Interviewer: The target is a gene transfer agent family protein from Rhodobacterales: MQPAVVTWPGGVHAMCLPLAQLEGLQKSLDTGPEFLLHRLSRGEWRIGDLLEILRWGLIGGGMPHVEADALIQRISRQHPYASFKAPALEVLAHALYGPADDPVGEDLPVTAPTPDQQKTGDGNSVPSTSSEADAVSVPETSDA

The starting minibinder is: ETIYETIMSESFKNGLREVLARNLPDPKSQVFYYRIVVGRADDSRGKSDELQRDIFEGTIEILITFMSRRGVSEEDIKNITDWLRREVDSN

This is the structural model for those sequences.
Amino acid sequence: MQPAVVTWPGGVHAMCLPLAQLEGLQKSLDTGPEFLLHRLSRGEWRIGDLLEILRWGLIGGGMPHVEADALIQRISRQHPYASFKAPALEVLAHALYGPADDPVGEDLPVTAPTPDQQKTGDGNSVPSTSSEADAVSVPETSDA
Amino acid sequence: ETIYETIMSESFKNGLREVLARNLPDPKSQVFYYRIVVGRADDSRGKSDELQRDIFEGTIEILITFMSRRGVSEEDIKNITDWLRREVDSN
């Protein structure tokens, strides 16, 4: 998963929540990430919600645990807590709905196809792109 | 008709793509916001009408937050959010 480049009161950092960090976040807050997103979206967030999302996001983006904890503690003392809501929402939404630049995401456009030479440097086994696409990006109802 | 059924319809999804394309210059943002609207509606399947509305209102707030952070004008934000509310409320 490509990390988001997130602007927040602590600066600009790469943040993402791969599975390990999502599990850490879920354990830390004793709540699932979809319910957490809902709380944030409705103004029902807790202070710990915001800070833990950002801390685990920094870790998922490559920051060591000790450094991430120190950064969150320092920045949270210097800014109003509400200022962390929007960046926390960004990190969590990217984890749940994927990066915006994923062209093979859940909903491909059905309009006229883009030029076939864009992302198709591998035009070798064409049958794997038709219906028998052995490309590993077939997560749901494959061809059935 | 539930909010879930409205948003998951092909006519709504097509309209959503169009309103996003008309009001947002960045195709990556268009895809991201589309996923948020449709994905959260899909997660509301089978829930009460009240909870589906609550989730939809949360979705509106998420979009406003992201569009504002990206510098989208208040007019363009309003065009998108008003369209969403009209389509959902017209069922």

All structures and binding effects here are computed predictions, not laboratory measurements.

Gain, loss or no change from the binder edits F32I and R69D?

Designer: A large predicted loss. In the starting binder, F32 on helix 3 rests against target A93 and A100. Binder R69, on helix 4, forms a salt bridge with target E90, hydrogen-bonds to the T7 backbone and lies against A86 and P87. The variant cannot be placed reliably. Aspartate may repel target E90, but this design cannot separate the two edits. The start remains the incumbent.

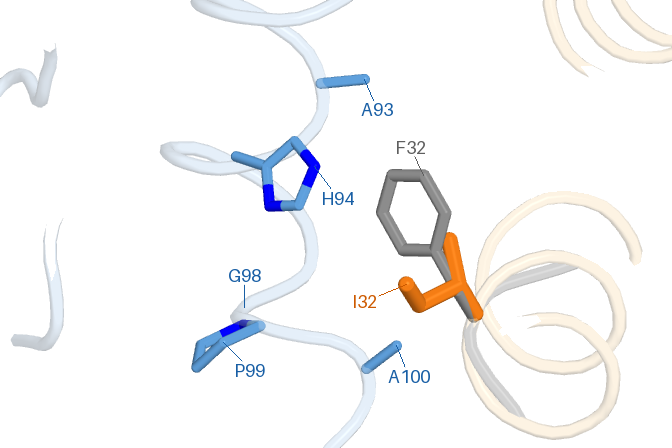
F32I near target A93, H94 and A100, with the old side chain gray, the new one orange and target residues blue. Each close-up shows one of several predicted models, with close polar atoms joined by dashes; the text follows the consensus of the predictions, so the two can differ.

Interviewer: Is binding to the target diminished in the D42E variant?

Designer: No, predicted binding is greatly enhanced, and this becomes the incumbent. Neither side chain at this helix 3 position keeps a target contact, so the effect appears indirect. As the binder shifts, its R35 gains a hydrogen bond to the target's G98 backbone, and its D43 gains one to target Y97. Binder K28 and F32 let go of target D101 and A100, respectively.

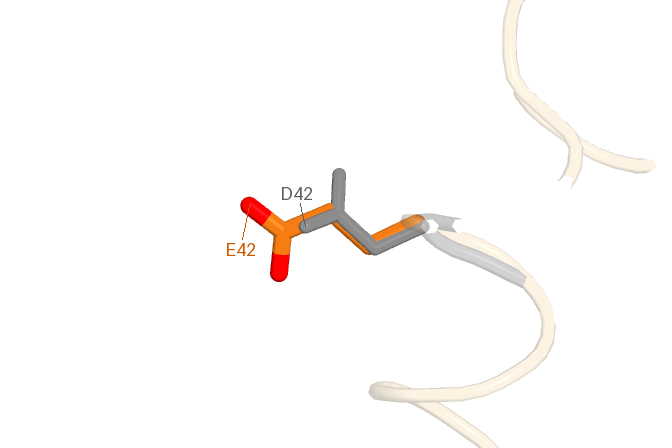
D42E, with no target residue near enough to draw.

Interviewer: Which direction does binding move with F32I alone?

Designer: Sharply downward, in the prediction. The incumbent's F32 ring lies across target A93, H94, Y97 and G98, where a helix ends. With isoleucine, no convincing bound arrangement emerges. A shorter side chain that branches beside the backbone probably cannot cover that patch.

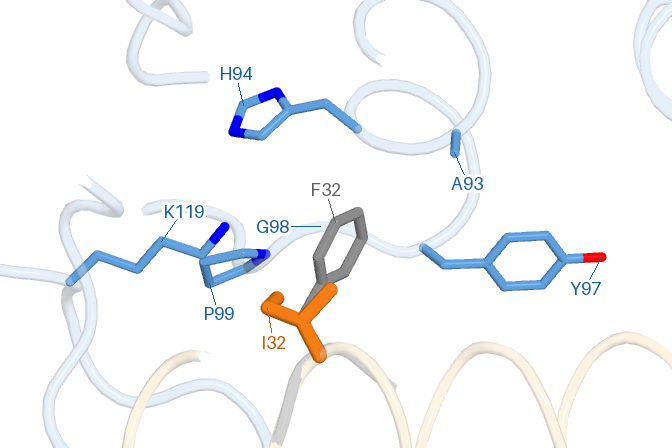
F32I beside target A93, H94, Y97 and G98.

Interviewer: Judge the F66W variant: does binding drop?

Designer: Yes, predicted binding drops steeply. Binder F66, on helix 4, sits against target L89, E90 and A93. The tryptophan design has no dependable placement, which suggests that the double ring is too bulky there.

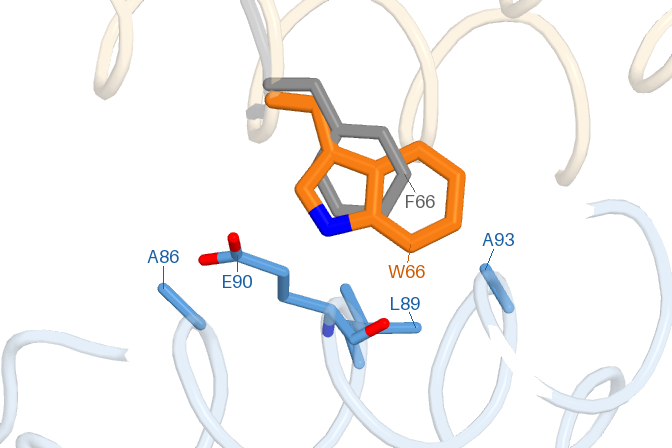
F66W beside target A86, L89, E90 and A93.

Interviewer: Could you help me understand how I36E, I62G, R69A and R70L together affect recognition?

Designer: Predicted recognition suffers badly, with no reliable complex. In the incumbent, I36 touches target Y97, I62 meets target L37 and S41, and R69 and R70 both pair with target E90. The edits remove two hydrophobic side chains and two positive charges, and any of those losses could matter.

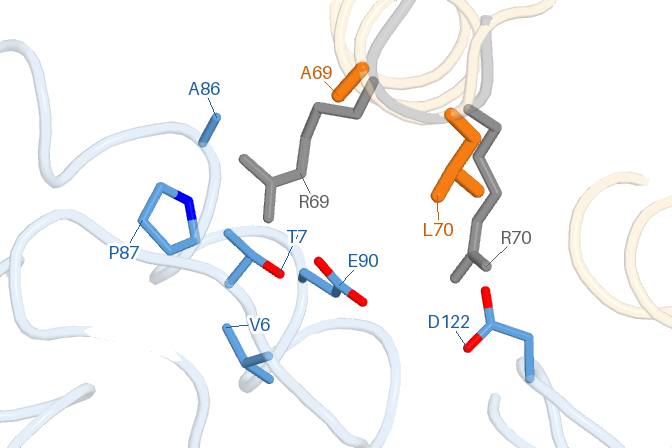
R69A and R70L near target T7, A86, P87 and E90.

Interviewer: Could you tell me whether F32Y, D54Y, I62R and R70A improve affinity?

Designer: No, predicted affinity falls far, and the binder's position becomes uncertain. Binder D54 normally hydrogen-bonds to target H38 and forms a salt bridge with R42. This design removes that charge and one partner of target E90, adds a hydroxyl to the ring at binder position 32, and puts arginine where isoleucine meets target L37. No single edit can take the blame.

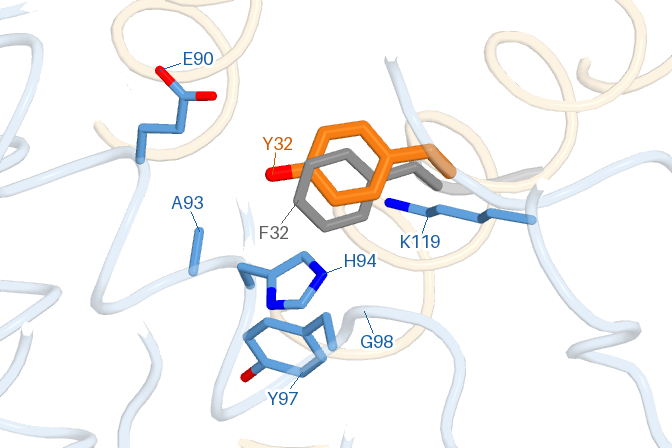
F32Y among target A93, H94, Y97 and G98.

Interviewer: Gain, loss or no change from K28S with F66L?

Designer: A predicted gain, and both edits enter the incumbent. Binder position 28 has no lasting contact before or after. Leucine at 66 keeps target L89 and E90 but gives up A93. The binder resettles, bringing its I62 against target L89 and its R69 against E90, while its D43 loses the hydrogen bond to target Y97. The smaller leucine may let helix 4 sit more snugly.

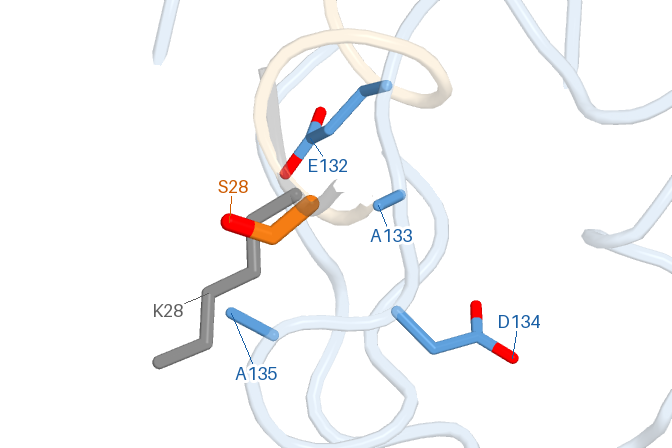
K28S with target E132, A133, D134 and A135.

Interviewer: Is binding diminished in the R22E variant?

Designer: No, it is predicted to be about the same. Binder position 22, on helix 2, holds no target residue with either charge, which may explain the tolerance despite a shift in placement. The incumbent stays.

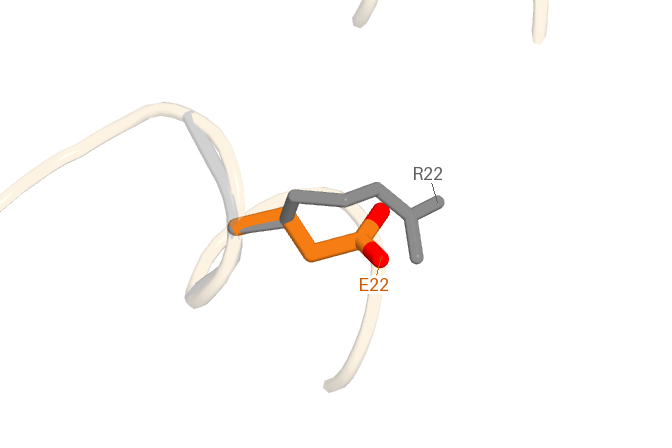
R22E, with no target residue within drawing range.

Interviewer: Which direction does binding move with R22E and S28K together?

Designer: Nowhere; the prediction stays flat, and neither edit is kept. Neither position engages the target steadily. Since restoring lysine makes little difference, the earlier gain probably comes from F66L.

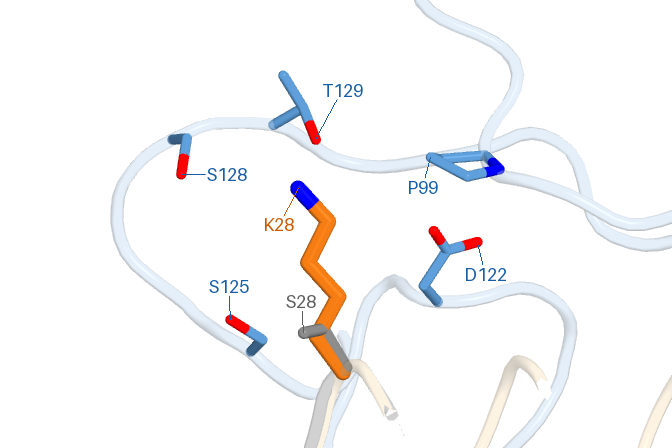
S28K with target P99, D122, S125, S128 and T129.

Interviewer: Judge the design with E1S, R22E, S28Q and D43Y: does binding drop?

Designer: No, predicted binding climbs, and all four edits join the incumbent. Binder positions 1, 22 and 28 have no stable contacts either way. Binder D43 sits near target E34, negative beside negative, whereas tyrosine rests against that glutamate. With the accompanying shift, binder D54 gains packing against target R42, and binder I55 against target H38. Relief of repulsion is a plausible cause, though D43Y is not isolated.

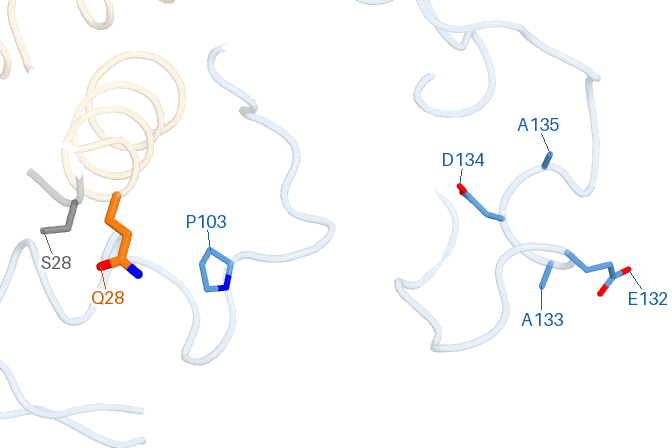
S28Q with target P103 and E132 through A135.

Interviewer: How do F32Y and Y43W affect recognition of the target?

Designer: Modelled recognition looks essentially the same, so the incumbent stands. Tyrosine at 32 keeps target Y97 and G98, exchanging the packing on A93 and H94 for a hydrogen bond to the H94 backbone. Tryptophan at 43 extends from target E34 to F35 and H38. The wider coverage brings no evident net benefit.

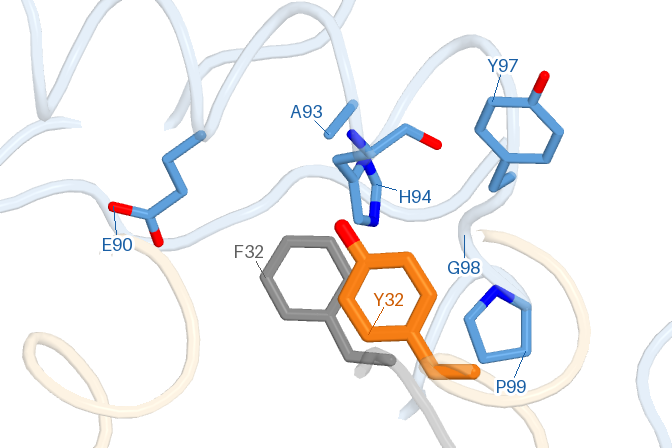
F32Y beside target A93, H94, Y97 and G98.

Interviewer: Would you tell me whether R40V improves affinity?

Designer: No, predicted affinity is steady, and R40 stays. This helix 3 arginine forms a salt bridge with target E34, hydrogen-bonds to H38 and leans on Y97. Valine keeps only the last contact. Meanwhile binder Y43 reaches target H38, and binder R69 loses its packing against E90. The polar contacts at 40 may do little more than repay the cost of shedding water.

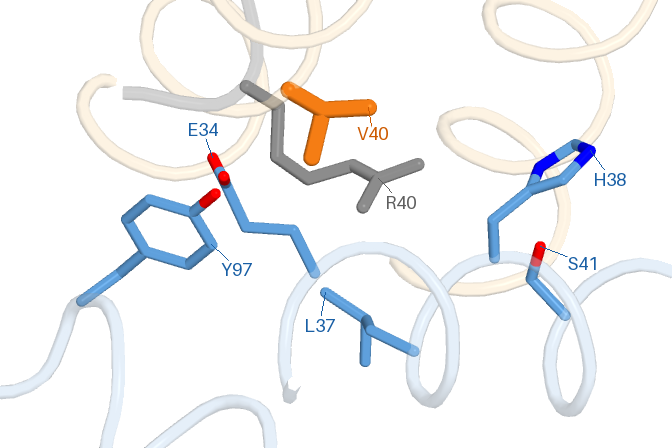
R40V among target E34, L37, H38 and Y97.

Interviewer: Gain, loss or no change from V31W with F32M?

Designer: No real change is predicted, and neither is kept. Binder V31 only grazes target L108, and tryptophan finds no regular partner. Methionine at 32 covers the same target patch as phenylalanine, while binder Q28 picks up target P99 and binder L66 picks up target A93. Set beside the isoleucine and tyrosine designs, this suggests that reach and shape matter more at 32 than aromaticity.

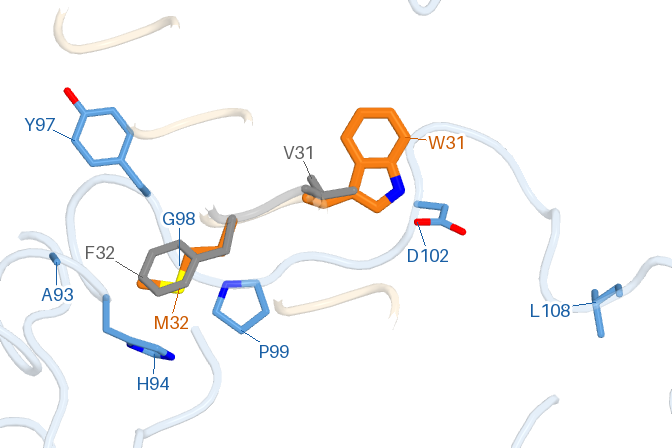
F32M and V31W near target A93, H94, Y97, G98 and L108.

Interviewer: Is binding diminished in the Y43F variant?

Designer: No, predicted binding is essentially unchanged, and the incumbent holds. Phenylalanine still meets target E34 and adds F35, so the hydroxyl seems dispensable. Elsewhere, binder R40 gains target L37, binder D54 nears the like-charged target E44, and binder I62 and R69 lose their packing against target L89 and E90, respectively.

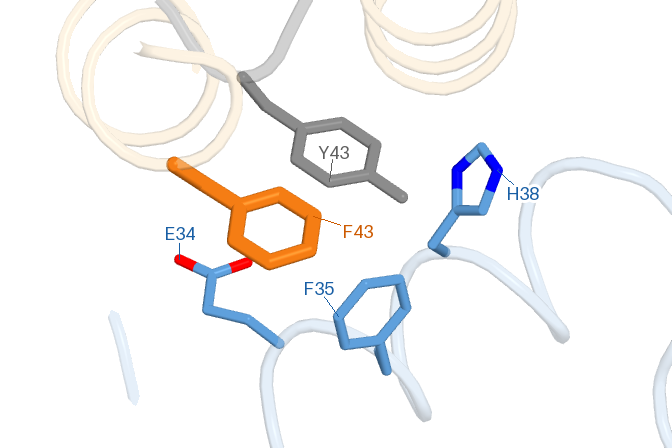
Y43F beside target E34, F35 and H38.

Interviewer: Which direction does binding move with Q30L?

Designer: Far downward, by prediction, and the binder adopts a different pose. Neither glutamine nor leucine at this helix 3 position has a persistent target contact, so the contacts do not explain the loss.

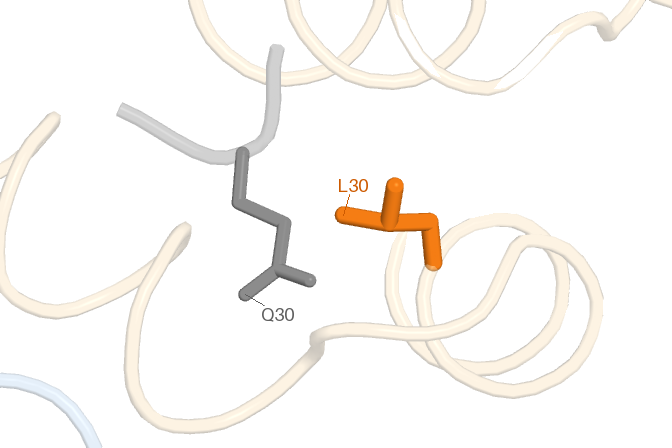
Q30L, with no target residue close enough to show.

Interviewer: Judge R35M with T65I: does binding drop?

Designer: No, it holds steady in the prediction, leaving the incumbent in place. Methionine at 35 stays against target Y97 but lacks arginine's hydrogen bond to the G98 backbone. Isoleucine at 65 keeps threonine's contact with target A86 and adds L89, while binder R69 loses its packing against E90. The edits could each be neutral, or could offset each other.

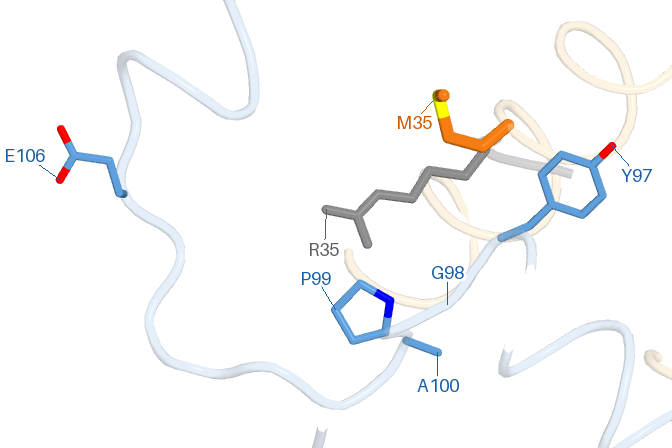
R35M near target Y97, G98 and E106.

Interviewer: I wonder what N14W, P27M, R40H and Y43K do to recognition.

Designer: Recognition is predicted to suffer. Binder positions 14 and 27 have no sustained target contact in either form. Histidine at 40 touches target L37 and H38, giving up the E34 salt bridge, the H38 hydrogen bond and the Y97 contact. Lysine at 43 lies against target E34 without forming a salt bridge. Since valine is tolerated at 40, losing the Y97 contact or the ring at 43 may matter more than losing the polar bonds, though the other two edits could contribute.

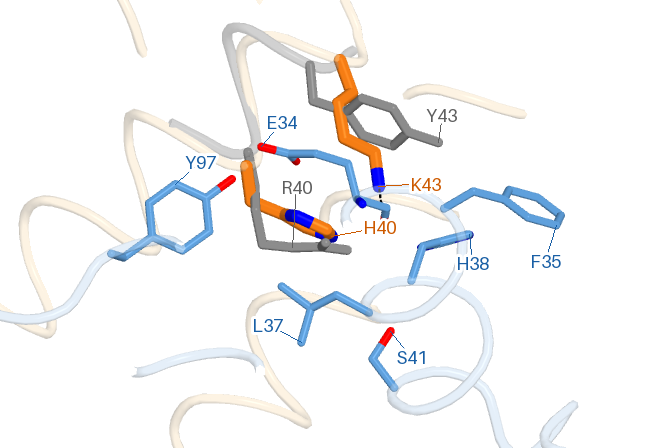
R40H and Y43K among target E34, L37, H38 and Y97.

Interviewer: Could you tell me whether I55K and I62N improve affinity?

Designer: No, expected affinity drops. Binder I55 rests on target H38, whereas lysine merely brushes E34 and H38. Binder I62 spans target L37, S41 and L89, whereas asparagine offers just a hydrogen bond to S41. Binder L66 gains target A93, and binder D54 loses its packing against target R42. Polar side chains probably replace this hydrophobic packing poorly, though each edit's share is unknown.

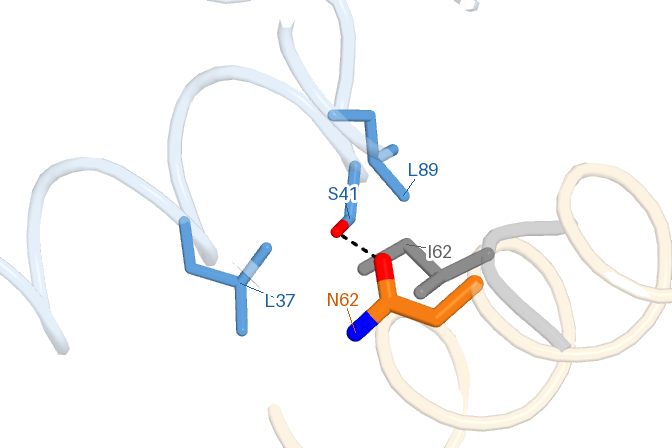
I62N beside target L37, S41 and L89.

Interviewer: Which design comes out best overall?

Designer: The incumbent carrying E1S, R22E, K28Q, D42E, D43Y and F66L relative to the start. It is predicted to bind far better than the start, with a confidently modelled interface. Its sequence is: STIYETIMSESFKNGLREVLAENLPDPQSQVFYYRIVVGRAEYSRGKSDELQRDIFEGTIEILITLMSRRGVSEEDIKNITDWLRREVDSN

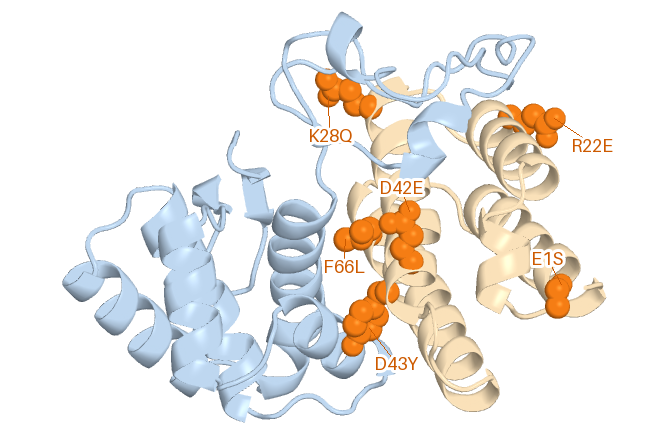
The whole final complex, with the target pale blue, the binder pale orange and side chains that differ from the start as orange spheres.

Interviewer: What does this target want from a binder?

Designer: The predictions favor well-fitted hydrophobic side chains on binder helices 3 and 4, flanked by complementary charges. On helix 3, position 32 needs to reach the patch around target H94, Y97 and G98. Phenylalanine serves, and tyrosine and methionine appear acceptable. Binder R35, I36 and R40 gather around target Y97, and the polar bonds at 35 and 40 seem replaceable. An uncharged aromatic at 43 appears to suit target E34, and glutamate is strongly favored over aspartate at 42, without direct contact.

On helix 4, the favored design has isoleucine at 55 against target H38, isoleucine at 62 against target L37 and L89, and leucine at 66 against target L89 and E90. Around them, binder D54, E61 and R69 pair with target R42, K85 and E90, respectively, although no design isolates those salt bridges.

The predictions argue against isoleucine at 32, tryptophan at 66 and leucine at 30. With less certainty, because the edits come in groups, they also disfavor making 55 and 62 polar or stripping the positive charge that faces target E90.